User: The target is a RepA-like replication initiator from Caudoviricetes.

Target sequence: MRTFGKIKLSAQRDTDWRQLSHTAQWLYWVLIGSEKLTACGAMDYKPKHLAALSPTMTVDGVEGAIDELREHHFVVLDDETDELLLRSFVRNDDVVLNRNMMVAVVKAGRKLASLRLIGVLAFELLRLRGEFPQAGIWEHPEMIDMLRRATPVDVRQSELQSDDGGALVSVGAWSNDTENPY

Starting nanobody: QVQLQESGGGLVQAGGSLRLSCAASGHTPRIFYTGWFRQAPGKEREFVGAIRKYRGSTSYADSVKDRFTISRDNAKNTVYLEMNNLKPEDTAVYYCAAATFSSSTGPDENHYAYWGQGTQVTVSS

Structure prediction before any mutation:
């Protein structure tokens, strides 16, 4: 059971973070502190519930804030399933070396209805694998299965103009997985 | 940085239809909605409607509600204004605009940082 959220001290220096309105920054802290987040950083997007957390917040205010978070890739929201994912939650919570916590991440990720959010999560997990290749989780059957079946989604690339790759294209940044197209 | 180009304007008889296009090109700024405004000769520019970048929700001025429809094609980076049952009072220069504030869609021109050159729509009686 999750009883607290971690906030990185470097967040206030992040260039994209500093572009957010105070309402979007508020919403992000509300999401990171939500007991409804799963181990992979996902939850249902319920804007009426989020607006109710402050007497001056409205549903339109939440919608505007979530749009900012989507634009800056702090949140990915699947409009078909109404699920959201805090894109870097698994990275910023720094749990990759804790096998049991990473098993919980995989199990939560596999329960997502959104194939897009699974793809976003898979992309972030592949980045972690490149950074921590010796972590035990990469040999776990459920992790292997999830990463093999998912179509990784790099949201930063998918929203750029075409000459930055436009589509999700892995350049040689993944260095060691023979199933990786690079 | 974003450049907006309207097209599709022209002369049409009352009761007719037109579809305007707003094509966006250039640098990808933080844009939350695309809006349509119009300005008739001797009048202030007025809000027509807008569409959010995400979820696609729309809002309209009362004067055009049920006659005009805004839609988008994300693959072409283009927003459309479909105008049906046109009336002579719809005669105006139509502008598309891109909003840089995340607040609710609405008539506040100060939320729109980027504007097209405009396209003339003339509805003859």
């Amino acid at each position: 059971m999750r009883t607290f959220g971690k906030i990185k001290l470097s967040a206030q220096r992040d260039t994209d973070w500093r572009q957010l309105s105070h309402t979007a920054q508020w919403l992000y802290w509300v999401l990171i502190g939500s007991e409804k987040l799963t181990a992979c950083g996902a939850m249902d997007y319920k804007p009426k519930h989020l607006a109710a957390l402050s007497p001056t917040m409205t549903v339109d205010g939440v919608e505007g804030a979530i749009d900012e978070l989507r634009e800056h890739h702090f949140v990915v929201l699947d409009d078909e399933t109404d699920e959201l994912l805090l894109r870097s939650f698994v990275r910023n919570d720094d749990v990759v070396l804790n096998r049991n916590m990473m098993v919980a991440v995989v199990k939560a990720g596999r329960k997502l209805a959104s194939l897009r959010l699974i793809g976003v999560l898979a992309f972030e997990l592949l980045r972690l694998r490149g950074e921590f290749p010796q972590a035990g989780i990469w040999e776990h059957p459920e992790m292997i299965d999830m990463l093999r079946r998912a179509t990784p989604v790099d949201v930063r690339q998918s929203e750029l103009q075409s000459d930055d790759g436009g589509a999700l294209v892995s350049v040689g940044a993944w260095s060691n997985d023979t199933e990786n197209p690079y | 940085q974003v450049q907006l180009q309207e097209s599709g304007g022209g002369l049409v008889q009352a009761g007719g239809s037109l579809r305007l296009s707003c094509a966006a090109s250039g640098h990808t700024p933080r844009i939350f909605y695309t809006g349509w405004f119009r300005q008739a000769p001797g009048k202030e520019r007025e809000f027509v409607g807008a569409i959010r970048k995400y979820r696609g929700s729309t809002s309209y001025a009362d004067s055009v509600k049920d006659r005009f429809t805004i839609s988008r094609d994300n693959a072409k980076n283009t927003v459309y204004l479909e105008m049906n049952n046109l009336k002579p009072e719809d005669t105006a220069v139509y502008y598309c605009a891109a909003a840089t504030f995340s607040s609710s869609t609405g008539p506040d021109e100060n939320h729109y940082a980027y504007w097209g050159q405009g396209t003339q729509v003339t509805v003859s009686s």

Reply: Every structure and every effect on binding described here is computed rather than measured.

User: Numbering each chain sequentially, what do the nanobody edits Phe32Asn, Tyr54Met and Ser102Asn do?

Reply: They alter the binding loops CDR1, CDR2 and CDR3, respectively. The parent, meaning the best design so far, has no reliable placement on the target, so the old residues' contacts are unknown. Together the edits are expected to reduce affinity. The variant cannot be placed either, leaving the loss unexplained.

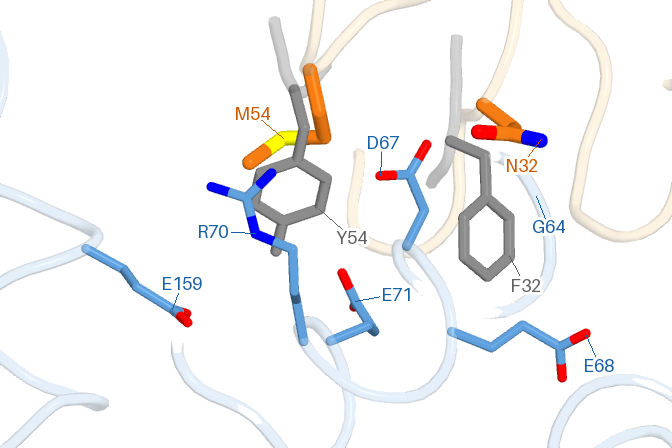
Tyr54Met and Phe32Asn are shown with target Asp67, Arg70 and Glu71, with old side chains gray, new ones orange and target residues blue. These views use one predicted model apiece and draw its polar contacts as dashes; only those that persist from model to model count as bonds in the text.

User: What about Tyr54Lys with Arg55His?

Reply: In CDR2, an aromatic ring gives way to a positive charge, and its charged neighbor to a mostly neutral ring. The pair is expected to reduce affinity, and the binding mode stays unresolved.

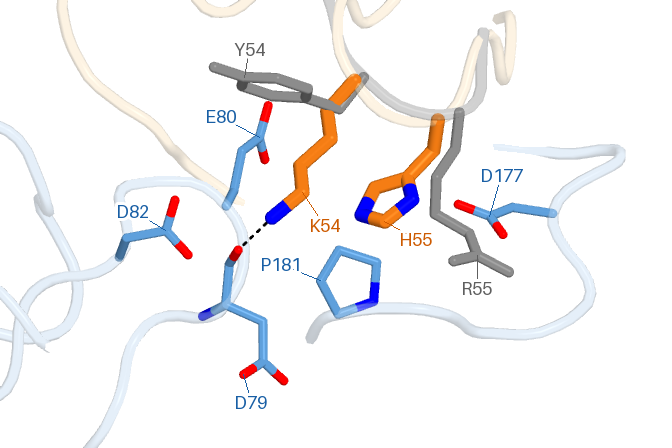
Arg55His and Tyr54Lys appear with target Asp79, Glu80 and Asp82, the parent overlaid on the variant's pose.

User: And Phe101Arg, Ser102Ala and Pro107Tyr?

Reply: These add a charge, remove a hydroxyl and replace a rigid proline in CDR3. Predicted affinity is essentially unchanged, so the parent stays. No dependable interface emerges.

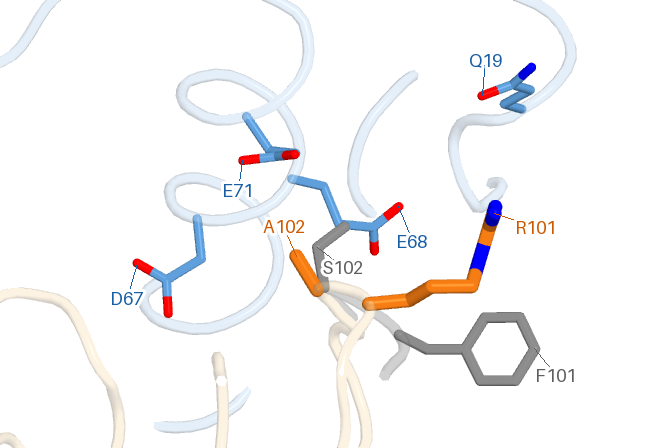
Ser102Ala and Phe101Arg appear with target Asp67, Glu68 and Glu71, the parent overlaid on the variant's pose.

User: How do Pro29Tyr, Phe32Arg and Ser102Asn fare?

Reply: CDR1 trades proline for a bulky aromatic and phenylalanine for a positive charge, while CDR3 gains an amide. The combination is expected to reduce affinity. Placement remains uncertain, and no single edit can be blamed.

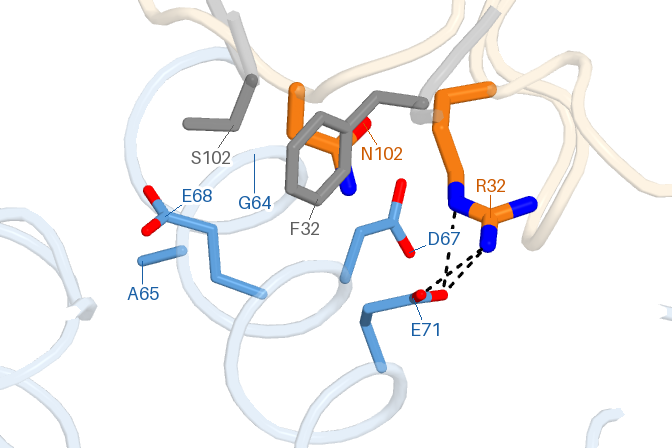
Ser102Asn and Phe32Arg are drawn with target Asp67, Glu68 and Glu71.

User: What does Ser104Ala do alone?

Reply: It removes one hydroxyl from CDR3, which is expected to reduce affinity. Without a trustworthy complex, there are no contacts to explain why.

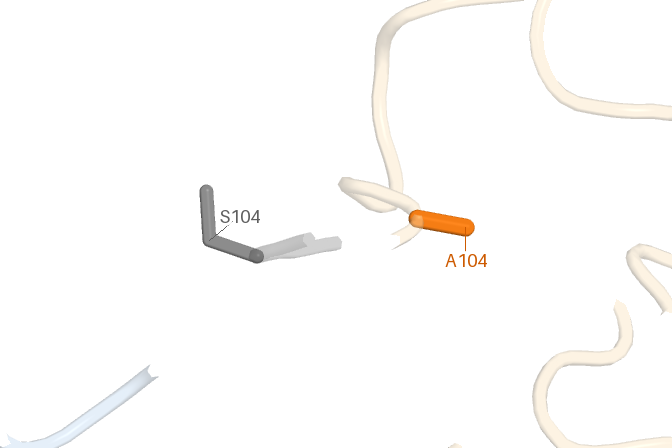
Ser104Ala is shown with the parent overlaid on the variant's pose and no target residue near enough to draw.

User: What about Arg30Ala and Phe32His?

Reply: CDR1 loses a positive charge and swaps a hydrophobic ring for a polar one. Reduced affinity is expected, and the nanobody's position is still unsettled.

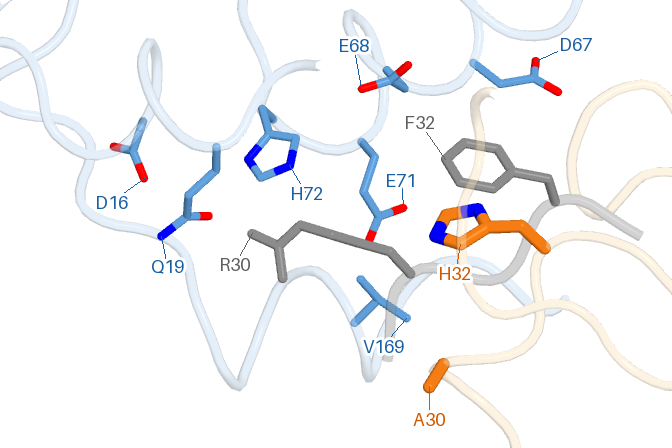
Arg30Ala and Phe32His appear with target residues including Glu68, Glu71 and His72.

User: And Phe32Leu with Arg55Pro?

Reply: Leucine keeps the CDR1 position hydrophobic, while proline removes a CDR2 charge and restricts the backbone. These edits are expected to reduce affinity, with no credible interface to interpret.

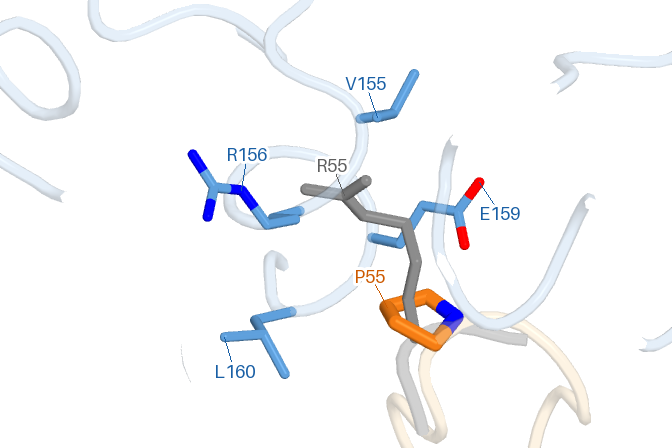
Arg55Pro appears with target Val155, Arg156, Glu159 and Leu160, the parent overlaid on the variant's pose.

User: What happens with Arg52Gly and Ser104Tyr?

Reply: CDR2 loses a long, charged side chain and CDR3 gains a large ring. The expected result is reduced affinity, though the modelled complex is too uncertain to supply a reason.

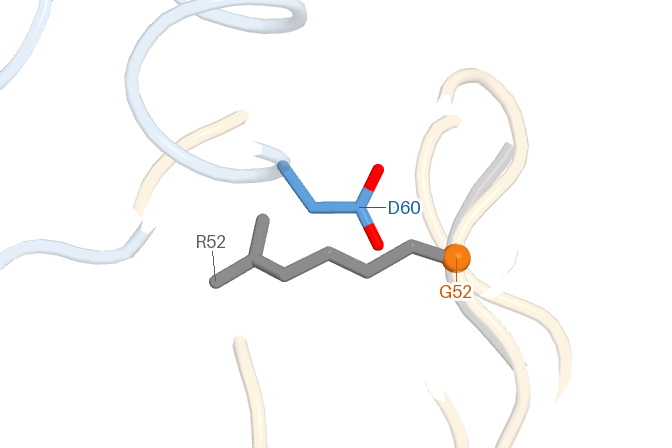
Arg52Gly appears with target Asp60, the parent overlaid on the variant's pose.

User: And Arg52Asn by itself?

Reply: A shorter, neutral amide replaces the CDR2 arginine. This is expected to reduce affinity. Contacts remain unknown, but the isolated edit suggests that arginine's charge or reach matters here.

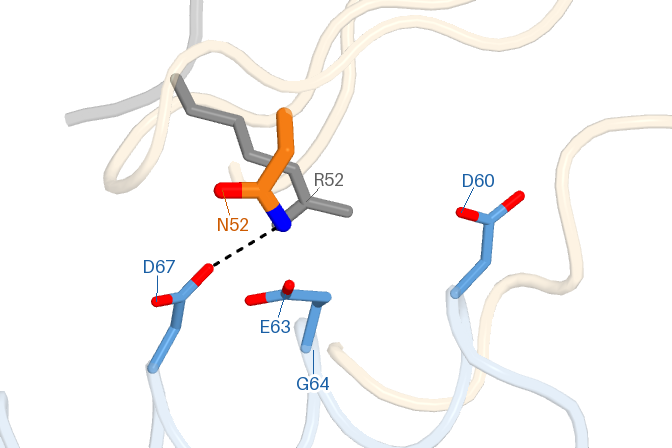
Arg52Asn is drawn with target Asp60, Glu63, Gly64 and Asp67.

User: What does Phe32Lys do?

Reply: It replaces the CDR1 ring, which has no assignable partner, with a flexible chain ending in a positive charge. The edit is expected to enhance affinity greatly, and this variant becomes the parent.

The nanobody now adopts a well-defined pose, with Lys32 lying against target Glu71 and forming a salt bridge to it. Lysine probably suits this acidic helix better than phenylalanine, which cannot pair with a carboxylate. Charge may not be the whole story, since the variant containing Phe32Arg loses predicted affinity. Either arginine fits differently or its companion edits mask a benefit.

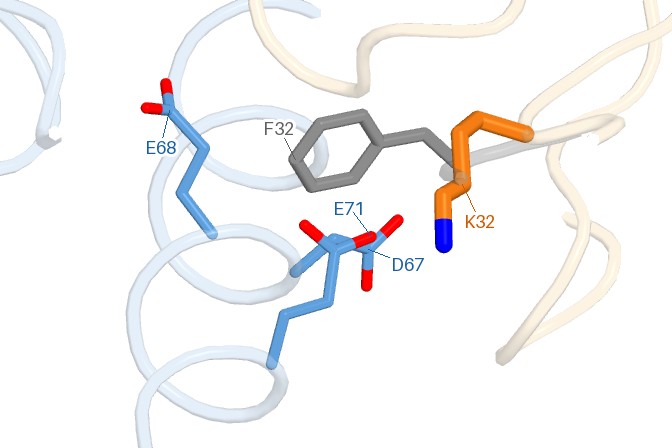
Phe32Lys is drawn with target Asp67, Glu68 and Glu71.

User: On that parent, what about Thr100Gln, Asn110Ser and His111Ile?

Reply: None of the three original CDR3 residues touches the target consistently. Replacing them is expected to reduce affinity sharply, so the edits are dropped. The defined pose disappears. Lost direct contacts cannot explain this, but one or more of these residues may support the loop's shape.

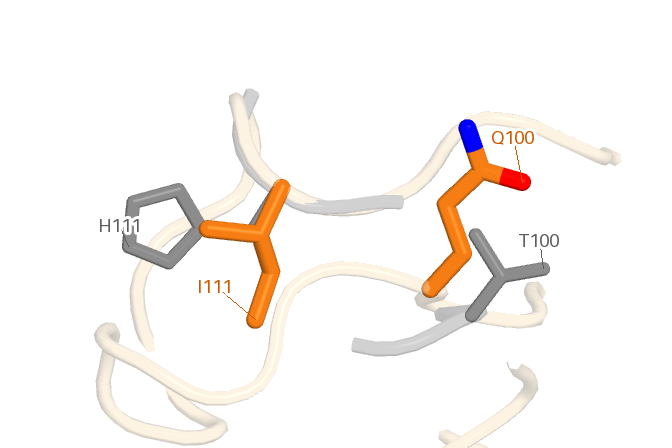
Thr100Gln and His111Ile are shown with the variant overlaid on the parent's pose and no target residue near enough to draw.

User: How do Pro29Asp and Thr100Glu fare?

Reply: Pro29 in CDR1 and Thr100 in CDR3 have no lasting target contacts. Making both acidic is expected to enhance affinity, and both edits join Lys32 in the parent.

Neither new side chain engages the target steadily. Elsewhere, nanobody Tyr33 gains a hydrogen bond to target Asp60, and nanobody Arg52 settles against target Gly64. The benefit may therefore come from a shift in how the loops sit, and cannot be assigned to either edit alone.

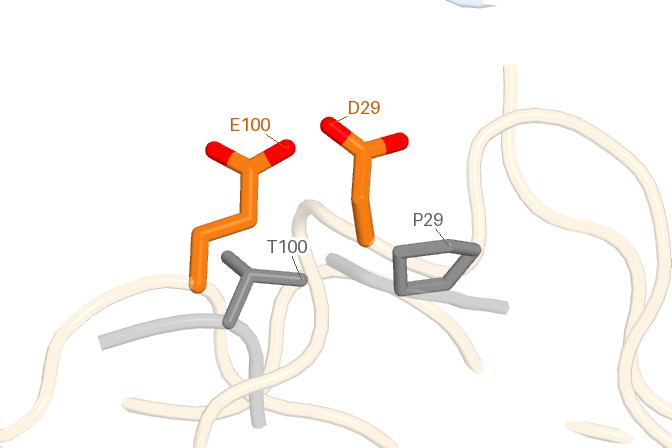
Pro29Asp and Thr100Glu are shown with no target residue near enough to draw.

User: What about Lys32Leu, Ser102Ala and Gly106Phe?

Reply: In this parent, Lys32 only grazes target Glu71. In CDR3, Ser102 rests against target Asp67 and hydrogen-bonds to Glu71, while Gly106 brushes target Asp60. The edits are expected to reduce affinity severely and are not kept.

The variant has no reliable pose. All three replacements put nonpolar groups where the parent meets carboxylates, so the lost charge, lost hydroxyl or added bulk could each contribute.

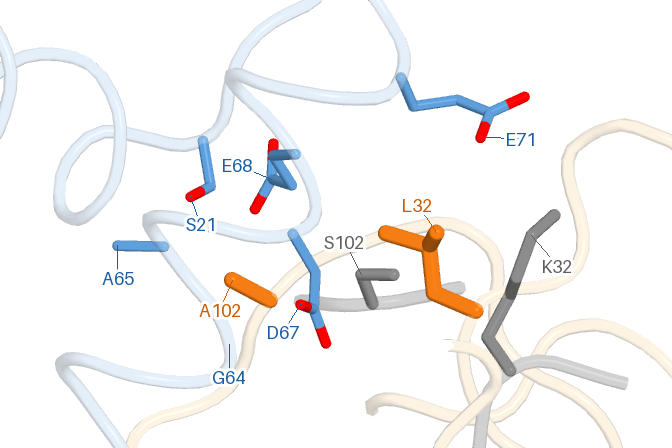
Ser102Ala and Lys32Leu are drawn with target residues including Asp67, Glu68 and Glu71.

User: And Arg52Phe?

Reply: Arg52 in CDR2 forms a salt bridge with target Asp60, hydrogen-bonds to its backbone and lies along target Glu63 and Gly64. A large reduction in affinity is expected from this edit, so arginine stays.

The nanobody can no longer be placed with confidence. Phenylalanine offers bulk but neither a charge nor a side-chain hydrogen-bond donor. Together with Arg52Asn, this suggests that the site favors a long, positive side chain.

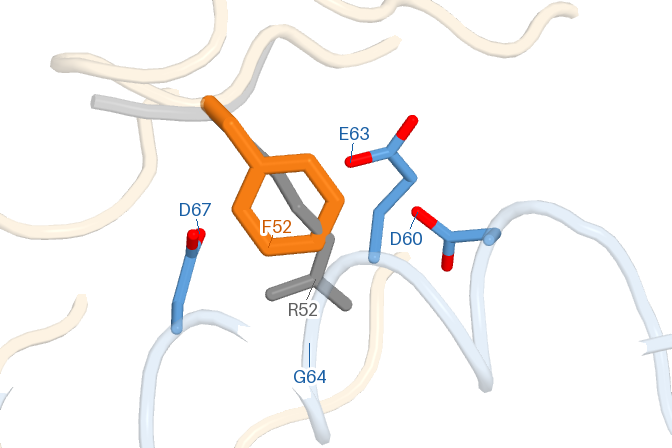
Arg52Phe appears with target Asp60, Glu63, Gly64 and Asp67, the variant overlaid on the parent's pose.

User: What do Tyr33Ile, Phe101Arg and Ser104Ala do?

Reply: Tyr33 in CDR1 hydrogen-bonds to target Asp60, while Phe101 and Ser104 in CDR3 have no regular target partner. The combination is expected to enhance affinity, and all three edits are kept.

None of the new residues makes a persistent target contact. The backbone of nanobody Gly106 now hydrogen-bonds to target Asp60, and nanobody Arg52 loses its contact with target Gly64. The new bond may compensate for the tyrosine's, and extra positive charge may suit the acidic surface. No edit earns individual credit: on the starting design, Ser104Ala alone lowers predicted affinity, and the variant containing Phe101Arg leaves it about level.

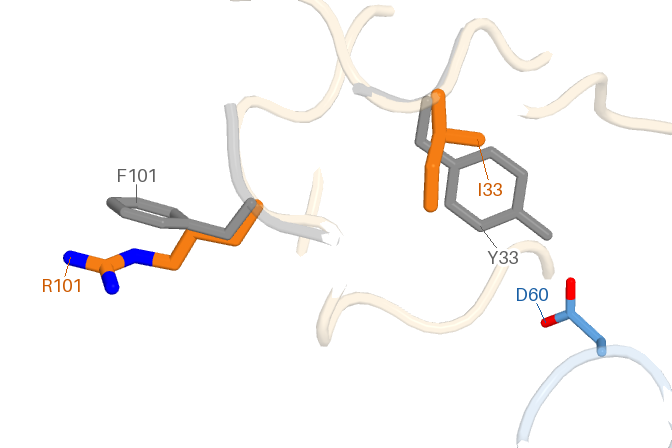
Tyr33Ile and Phe101Arg are drawn with target Asp60.

User: Which design is best overall?

Reply: The one carrying Pro29Asp, Phe32Lys, Tyr33Ile, Thr100Glu, Phe101Arg and Ser104Ala. These edits together are expected to enhance affinity greatly over the start, and the interface is modelled with confidence.

Final sequence: QVQLQESGGGLVQAGGSLRLSCAASGHTDRIKITGWFRQAPGKEREFVGAIRKYRGSTSYADSVKDRFTISRDNAKNTVYLEMNNLKPEDTAVYYCAAAERSSATGPDENHYAYWGQGTQVTVSS

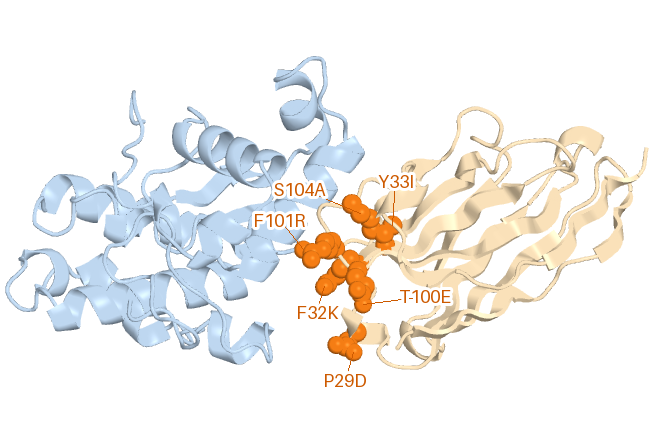
The whole final complex shows the target in pale blue and the nanobody in pale orange, with side chains that differ from the start as orange spheres.

User: What does this target want from a binder?

Reply: The predictions favor positive charges and hydrogen-bond donors along the target's acidic helix, from Asp60 to Glu71. Single edits give the clearest support to nanobody Lys32, paired with target Glu71, and nanobody Arg52, which holds target Asp60 by both side chain and backbone.

Support for the other positions comes from modelled contacts and combined edits. In CDR2, Arg55 forms salt bridges with target Glu63, Asp79 and Asp82 while resting on target Tyr45 and Leu77, a setting suited to a long, positive side chain. Nanobody Tyr54 offers a ring and a hydroxyl, lying against target Asp67, Arg70 and Glu71 and hydrogen-bonding to the last.

Small nanobody residues complete the interface. Ser57 meets target Glu63, Ser103 meets target Glu68, Ser102 touches target Asp67 and hydrogen-bonds to Glu71, and Gly106 offers its backbone to target Asp60.

The predictions argue against neutralizing the nanobody's contacting lysine and arginines, or presenting hydrophobic side chains in place of the carboxylates' polar partners. They favor well-placed charge over simply more of it, since acidic residues at nanobody positions 29 and 100 help as a pair. Loop positions without target contacts also need care, because editing them can move expected affinity in either direction.